# Side-chain edits in a minibinder against a Knr4/Smi1-like protein

The target was a Knr4/Smi1-like domain-containing protein from Bacillota.

Target sequence: MRYLSEIIGLLNNDRIPMNPCTNEDLTQVKEAIGDNELPEAYIEFLKIMGRGTEHTFLRGHSCFMDELLILNEGGQELLEENEFSKKLNENDFVFWMSQGCMFCFFKLDEGDNPPIYFYSESTDQDDFYKIADSFTEFLLAMYTKDKDVFKKKN

Starting binder sequence: SEREKEILKFAKELQKQLVEMMKAAGITDPAKRHLGLLHIGDYFQLKYEAQGNKGDLEEIKAETEKDLADLVEKYQ

Predicted structure:
């Protein structure tokens, strides 16, 4: 693992199970983006935990293979419903959605560990917001949030 | 189900409440607002699920509202 070594180490220390995507799953994701290529950090995510974490890390979010391939459509529909001034384009890959009211995406042409952009229907901005400088930073932020929210015993 | 609809409704209300509380506190930094929205978006549902979907919903709502106030205070 070139990008996800730190987050994987944290999840292993917490004994969080990680279910990988199959090669067929990866093929389906790659087919969905046409001639574009997936960021290497995101391929690592799919290979290690793309089928879920058995309701632990990232629980309650739509970001695993069972829902992944409908998220771009879901994000675009949310923007249209809210009459947002921007649209998703062919380089935008929605990889995370929560509660039908917010989503995250990266751009397929911004490198192997790309910045993460965020939309919430409660935003006061007319543009997407860069919430993390890289995919790995996003995952670490979500790990920290999960620990704070549930306040699990030491 | 009706419980799922109530959970989703409250989750959306919390986001609007966060924005209003940040405005009232004079917090204009987009970074703080967006991190707050990301943090709170599914917070209530996750707390309810952590109690096995059988906790007292009104107690979890009240706890979440206290955590929301603490979040806004941290961003001041």
């Amino acid at each position: 693992m070139r990008y996800l070594s730190e987050i994987i180490g944290l999840l292993n220390n917490d004994r969080i199970p990680m279910n990988p995507c199959t090669n067929e799953d990866l093929t389906q994701v790659k087919e969905a983006i046409g001639d574009n290529e997936l960021p290497e950090a995101y391929i690592e995510f799919l290979k290690i935990m793309g089928r879920g974490t058995e309701h632990t890390f990232l629980r309650g979010h739509s970001c695993f293979m069972d829902e992944l391939l409908i998220l771009n459509e879901g994000g675009q529909e949310l923007l249209e419903e809210n009459e947002f001034s921007k649209k998703l384009n062919e380089n935008d890959f929605v990889f995370w959605m929560s509660q039908g009211c917010m989503f995250c995406f990266f751009k397929l042409d911004e490198g192997d560990n790309p910045p993460i952009y965020f939309y919430s229907e409660s935003t006061d901005q007319d543009d997407f917001y860069k919430i993390a400088d890289s995919f790995t930073e996003f995952l670490l932020a979500m790990y920290t949030k999960d620990k704070d929210v549930f306040k699990k015993k030491n | 189900s009706e419980r799922e609809k109530e959970i989703l409704k409250f989750a959306k209300e919390l986001q609007k409440q966060l924005v209003e509380m940040m405005k009232a506190a004079g917090i204009t930094d987009p970074a703080k607002r967006h991190l707050g929205l990301l943090h709170i978006g599914d917070y209530f549902q996750l707390k309810y699920e952590a109690q096995g979907n059988k906790g007292d919903l009104e107690e979890i709502k009240a706890e979440t509202e206290k955590d929301l106030a603490d979040l806004v205070e941290k961003y001041q």

All structures and binding outcomes described here were predicted by computation rather than measured.

## Step 1: L46V

The interface after L46V was predicted to be less stable. In the binder's second helix, Leu46 had rested against target Arg59, whereas the variant could not be placed reliably. Valine's shorter reach or weaker preference for helices may have been responsible. The starting design remained the current lead.

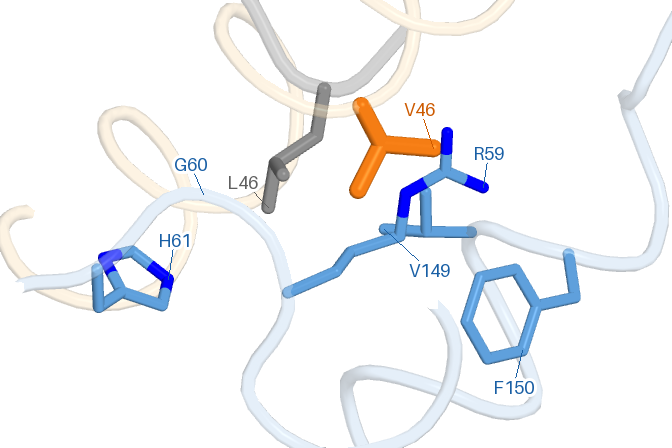
L46V is shown with the old side chain in gray, the new one in orange, and target Arg59, Gly60, His61, Val149 and Phe150 in blue. Throughout, dashed lines are the polar contacts of just the one model drawn; the text counts only contacts that most of the models share.

## Step 2: I7Y

With I7Y in place, the binder was predicted to bind far more tightly. Ile7, in the first helix, had made no consistent target contact, and tyrosine only grazed target Gln99. The binder shifted, however: its Gln15 gained a hydrogen bond to target Ser122 and its Val19 met target Thr123, while its Arg33 lost a salt bridge to target Asp124. This repositioning probably mattered more than the ring's own contact. The variant became the current lead.

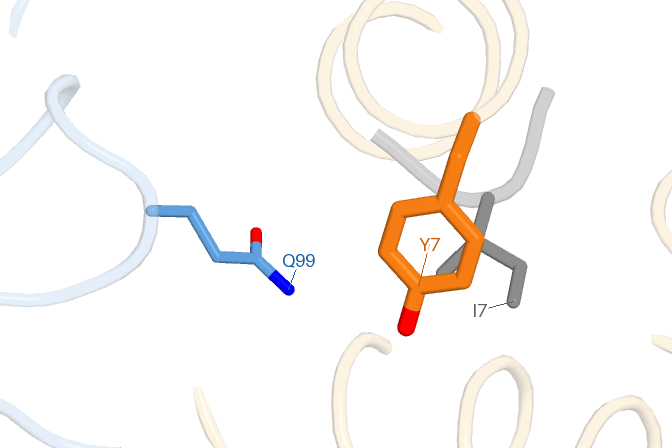
I7Y is shown beside target Gln99.

## Step 3: V19Y

For V19Y, predicted binding was much lower. Val19, in the first helix, had sat against target Thr123, and no dependable pose emerged with tyrosine. A large ring may not have fitted where the helix approached this target loop. The edit was dropped.

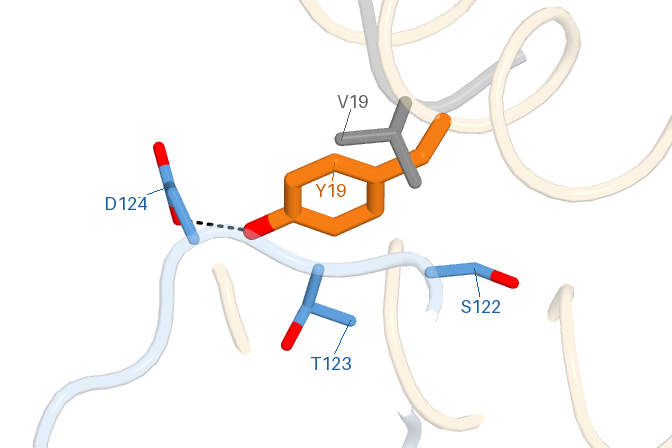
V19Y is shown with target Ser122, Thr123 and Asp124.

## Step 4: Y43K

The effect of Y43K was to reduce predicted binding sharply. Tyr43, in the second helix, had lain against target Val149; lysine instead formed a salt bridge with target Asp146. The binder moved, and its Leu8 and Val19 lost their packing. An exposed charge pair apparently could not replace what tyrosine had supplied, and Tyr43 was kept.

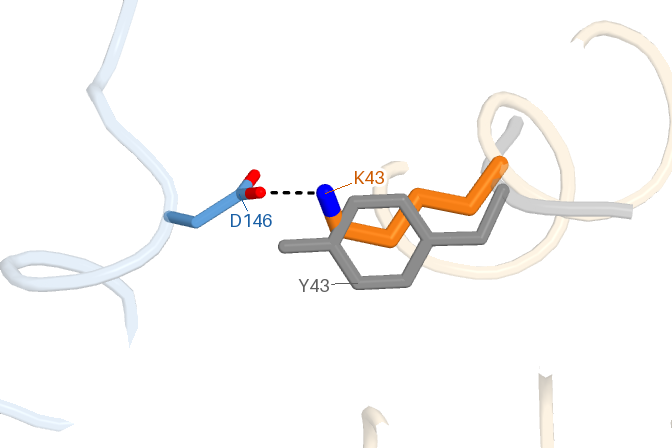
Y43K is shown with target Asp146, with the old binder overlaid on the new pose.

## Step 5: E49I

The modelled interface was less stable after E49I. Glu49, in the second helix, had formed a salt bridge with target Arg59, while isoleucine found no lasting partner. Losing the negative charge opposite arginine was the likely cost, and the current lead stood.

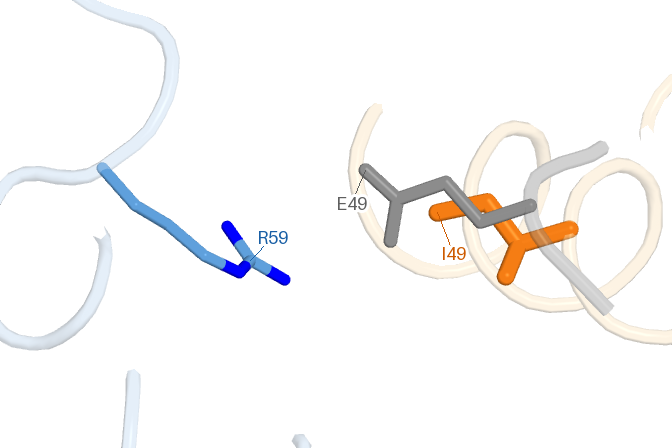
E49I is shown with target Arg59.

## Step 6: E49Y

Once it carried E49Y, the binder was expected to bind far more loosely. The salt bridge to target Arg59 gave way to a glancing contact, and binder Gln15 and Val19 lost their links to target Ser122 and Thr123. These further losses may explain why tyrosine fared worse than isoleucine. Glu49 was retained.

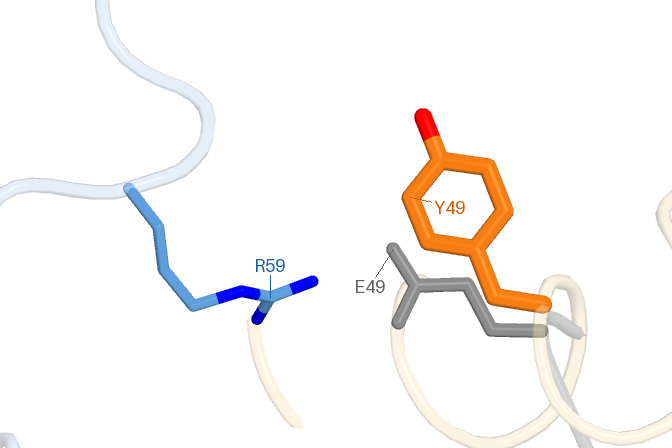
E49Y is drawn beside target Arg59.

## Step 7: Y75F

For Y75F, computed binding was much lower. Tyr75, in the third helix, had only brushed target Lys145, and without the hydroxyl no persistent contact remained. The pose changed, costing the binder's first helix its packing at Leu8, Lys12 and Val19. The faint original contact did not explain so large an effect. The edit was discarded.

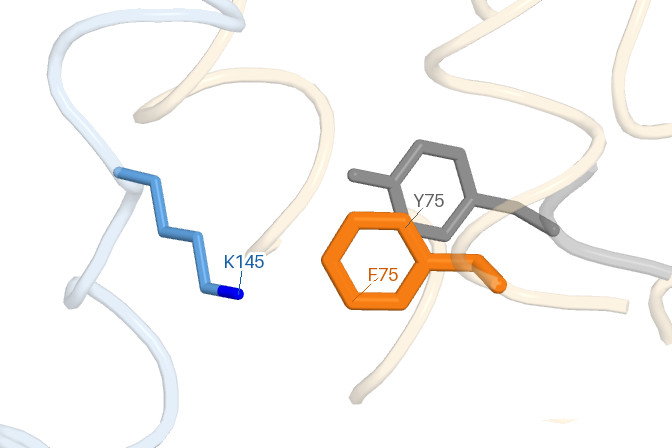
Y75F is shown with target Lys145.

## Step 8: L37W

L37W greatly reduced predicted binding. Leu37, in the second helix, had leaned on target Phe118, whereas tryptophan met target Met102. Binder Gln15 and Val19 lost their contacts with target Ser122 and Thr123, suggesting that the bulky indole disturbed the neighbouring helix's fit. Leucine stayed.

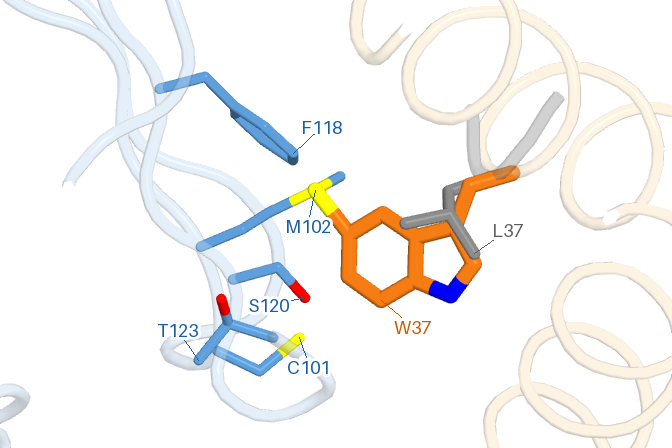
L37W is shown among target Cys101, Met102, Phe118, Ser120 and Thr123.

## Step 9: Y43T

The interface after Y43T was computed to be less stable. Threonine scarcely reached target Val149, against which the tyrosine had packed, and was probably too short to substitute for it. New contacts elsewhere, including a hydrogen bond from binder Asp42 to target His61, did not rescue the variant.

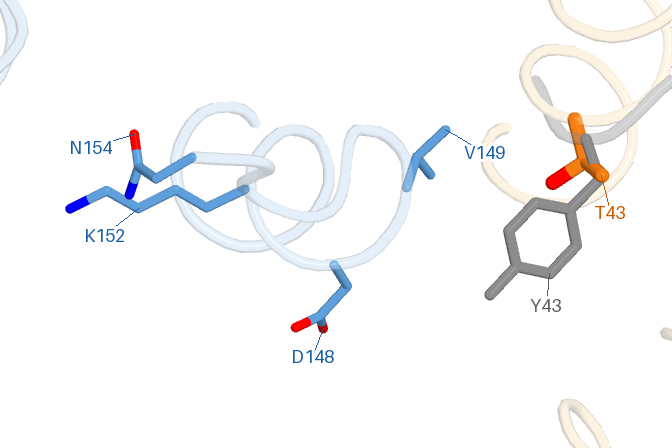
Y43T is shown with target Asp148, Val149, Lys152 and Asn154.

## Step 10: P30A

With P30A, the binder was predicted to bind much more loosely. Pro30, near the start of the second helix, had rested on target Tyr129; the alanine variant had no trustworthy placement. Proline suits both helix starts and aromatic faces, and either role could have mattered. Pro30 was kept.

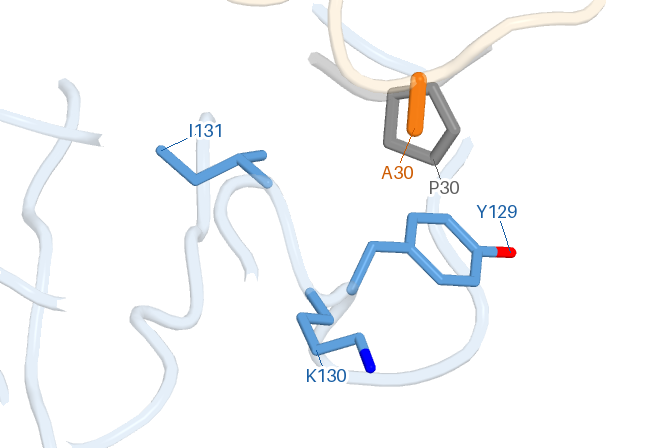
P30A is overlaid on the earlier design's pose, beside target Tyr129, Lys130 and Ile131.

## Step 11: Y43F

For Y43F, modelled binding was far lower. Phenylalanine preserved the contact with target Val149 and added target Phe150, but the binder shifted, separating its Val19 from target Thr123 and its Ala31 from target Ile131. Without the hydroxyl, the ring may have favored a position that suited the wider interface poorly. The current lead was unchanged.

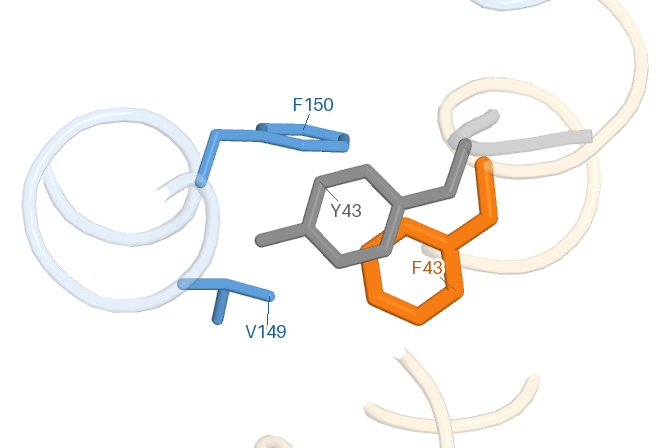
Y43F is shown with target Val149 and Phe150, with the old binder overlaid on the new pose.

## Step 12: Y43Q

What Y43Q did was reduce predicted binding. Glutamine gave up the packing against target Val149 and made no regular contact in its place. Together with the earlier replacements, this suggested that neither polarity nor a ring alone could stand in for tyrosine, which was retained.

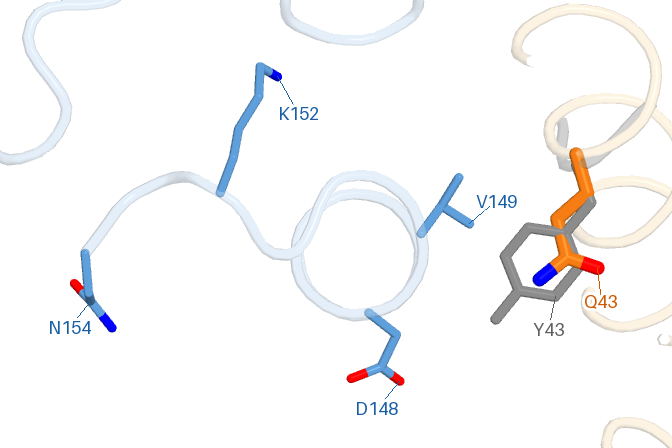
Y43Q is drawn with target Asp148, Val149, Lys152 and Asn154.

## Step 13: L8K

The predicted interface was less stable after L8K. Leu8, in the first helix, had nestled against target Gln99, but lysine did not stay in touch with the target. Its flexible, charged side chain presumably preferred solvent. The edit was not carried forward.

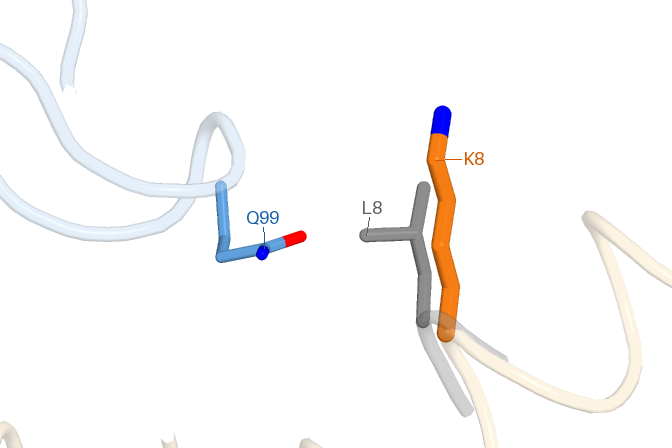
L8K is shown beside target Gln99.

## Step 14: L38V

Once L38V was introduced, the binder was predicted to bind more tightly. Leu38, in the second helix, had contacted target Trp96, Met102, Met142 and Lys145, and valine kept all but Met102. Binder Leu37 took up that methionine, binder His34 reached target Trp96, and binder Asp42 gained a hydrogen bond to target His61. The smaller side chain probably let the helix settle into this largely hydrophobic patch. The variant, which also carried I7Y, became the current lead.

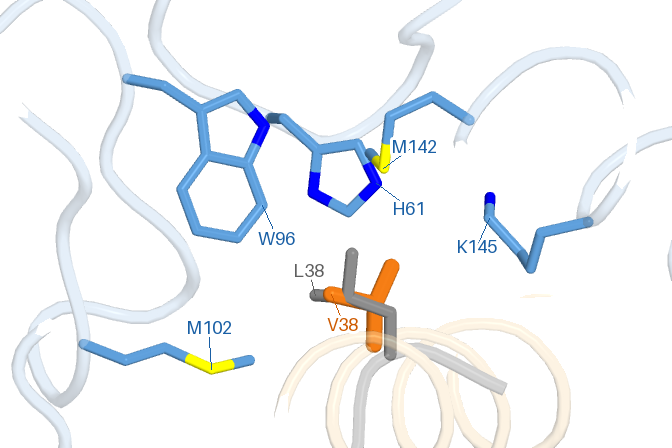
L38V is shown among target His61, Trp96, Met102, Met142 and Lys145.

## Step 15: L35W

For L35W, expected binding was lower. Leu35, in the second helix, had touched target Ala141, and tryptophan also reached target Ile131, Phe138 and Met142. Binder Gln15, Val19 and Ala31 lost contacts, however, so the added bulk seemingly came at the expense of the fit elsewhere. Leu35 remained.

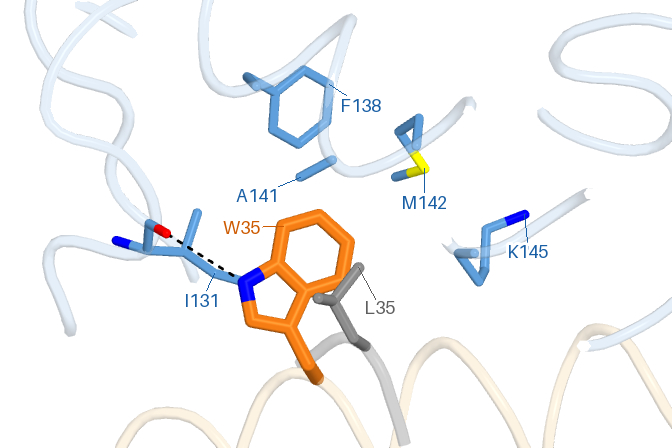
L35W is shown with target Ile131, Phe138, Ala141, Met142 and Lys145.

## Step 16: D42L

D42L left predicted binding essentially as it was. Asp42, in the second helix, had made a hydrogen bond to target His61 and a salt bridge to target Lys145, but lay near the like-charged target Asp146. Leucine kept the contact with target Val149 and added packing against target Arg59. That packing and relief from repulsion may have balanced the lost polar bonds. The edit was not adopted.

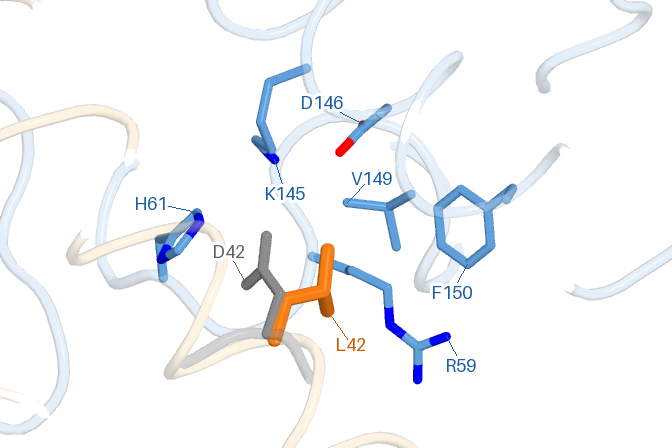
D42L is shown with target Arg59, His61, Lys145, Asp146, Val149 and Phe150.

## Step 17: V19W

The interface after V19W was predicted to be far less stable. Valine had fitted against target Ser122 and Thr123; tryptophan spread across target Thr123, Asp124 and Gln125, hydrogen bonding to the aspartate. The binder was displaced, and its His34 lost contact with target Trp96 and Cys104. As with tyrosine, the ring seemed too large for this site, and valine was kept.

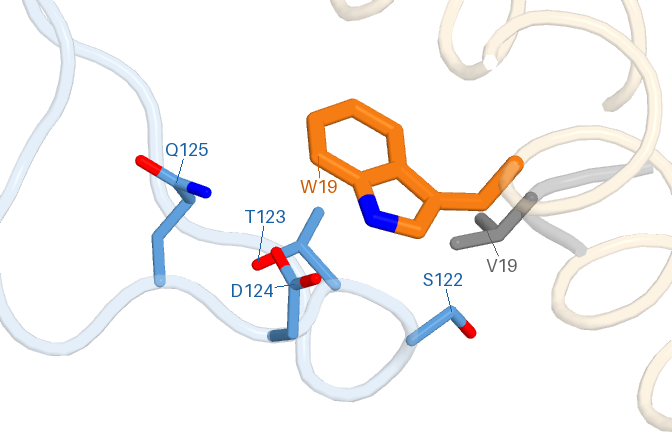
V19W is shown with target Ser122, Thr123, Asp124 and Gln125.

## Step 18: K74Y

With K74Y, the binder was expected to bind about as before. In the third helix, tyrosine preserved Lys74's packing against target Asp148 but lost the salt bridge. Binder His39 and Tyr43 gained hydrogen bonds to that aspartate, perhaps compensating, while binder Asp42 lost its bond to target His61. The current lead stood.

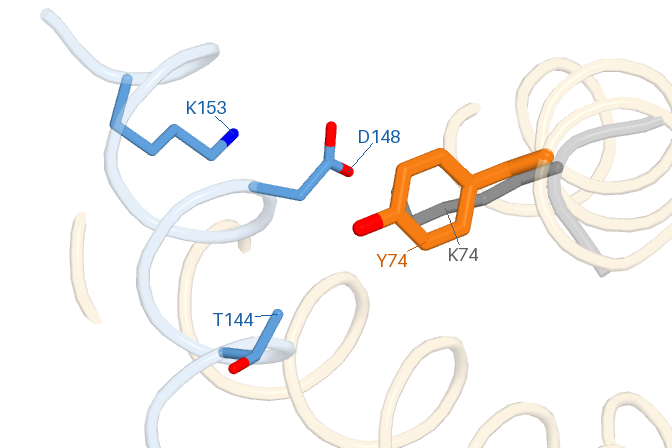
K74Y is shown with target Thr144, Asp148 and Lys153.

## Step 19: K12H

For K12H, predicted binding was roughly steady. Lys12, in the first helix, had formed a salt bridge with target Glu121. Histidine instead hydrogen bonded to the backbone of target Gln99 and lay against target Cys101, apparently an even exchange. Lysine was retained.

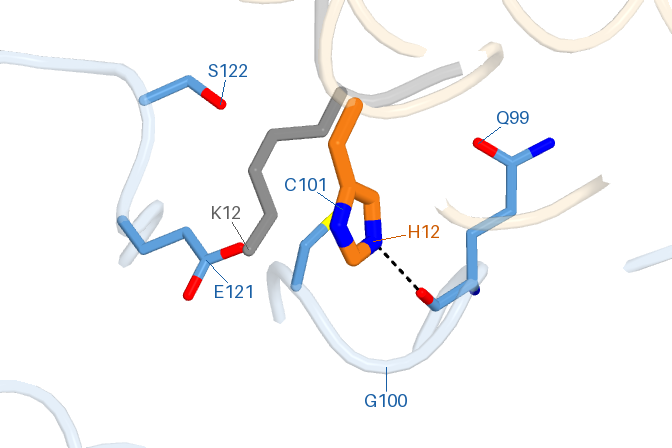
K12H is shown with target Gln99, Gly100, Cys101, Glu121 and Ser122.

## What the predictions favored

The best design combined I7Y and L38V. It had a confidently modelled interface and was predicted to bind far better than the starting design.

Final binder sequence: SEREKEYLKFAKELQKQLVEMMKAAGITDPAKRHLGLVHIGDYFQLKYEAQGNKGDLEEIKAETEKDLADLVEKYQ

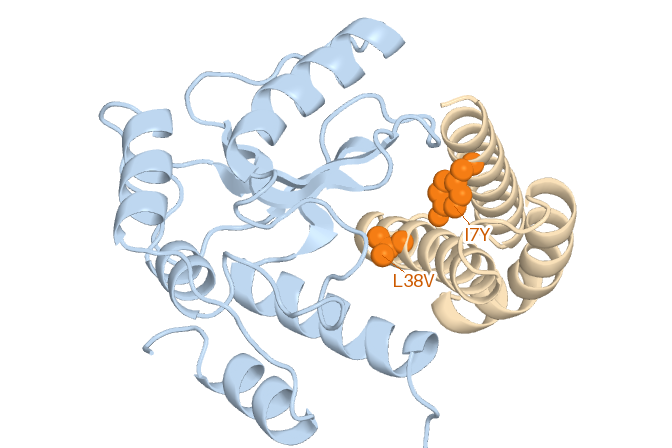
The final complex is shown with the target in pale blue, the binder in pale orange, and the I7Y and L38V side chains as orange spheres.

The predictions favored a second helix fitted closely to the target's hydrophobic patch around Trp96, Met102, Phe118, Ile131 and Met142. Binder His34 lay within this patch, supported by leucines at 35 and 37 and a compact valine at 38. On either side, the preferred binder residues were proline at 30 against target Tyr129, tyrosine at 43 against target Val149, and an acidic residue at 49 opposite target Arg59.

The binder's first helix did best with leucine at 8 and a small side chain at 19, while its Gln15 hydrogen bonded to target Gln99 and Ser122. Tyrosines at binder positions 7 and 75 were favored despite little direct contact. Binder positions 12, 42 and 74 were more permissive, each tolerating the loss of a salt bridge when other contacts formed.

The predictions argued against large aromatic residues at binder positions 19, 35 and 37, removal of the hydroxyl at 43 or 75, lysine at 8, alanine at 30, valine at 46, and loss of the charge at 49. Overall, they favored side chains that kept both main contact helices seated over those that merely enlarged one local contact.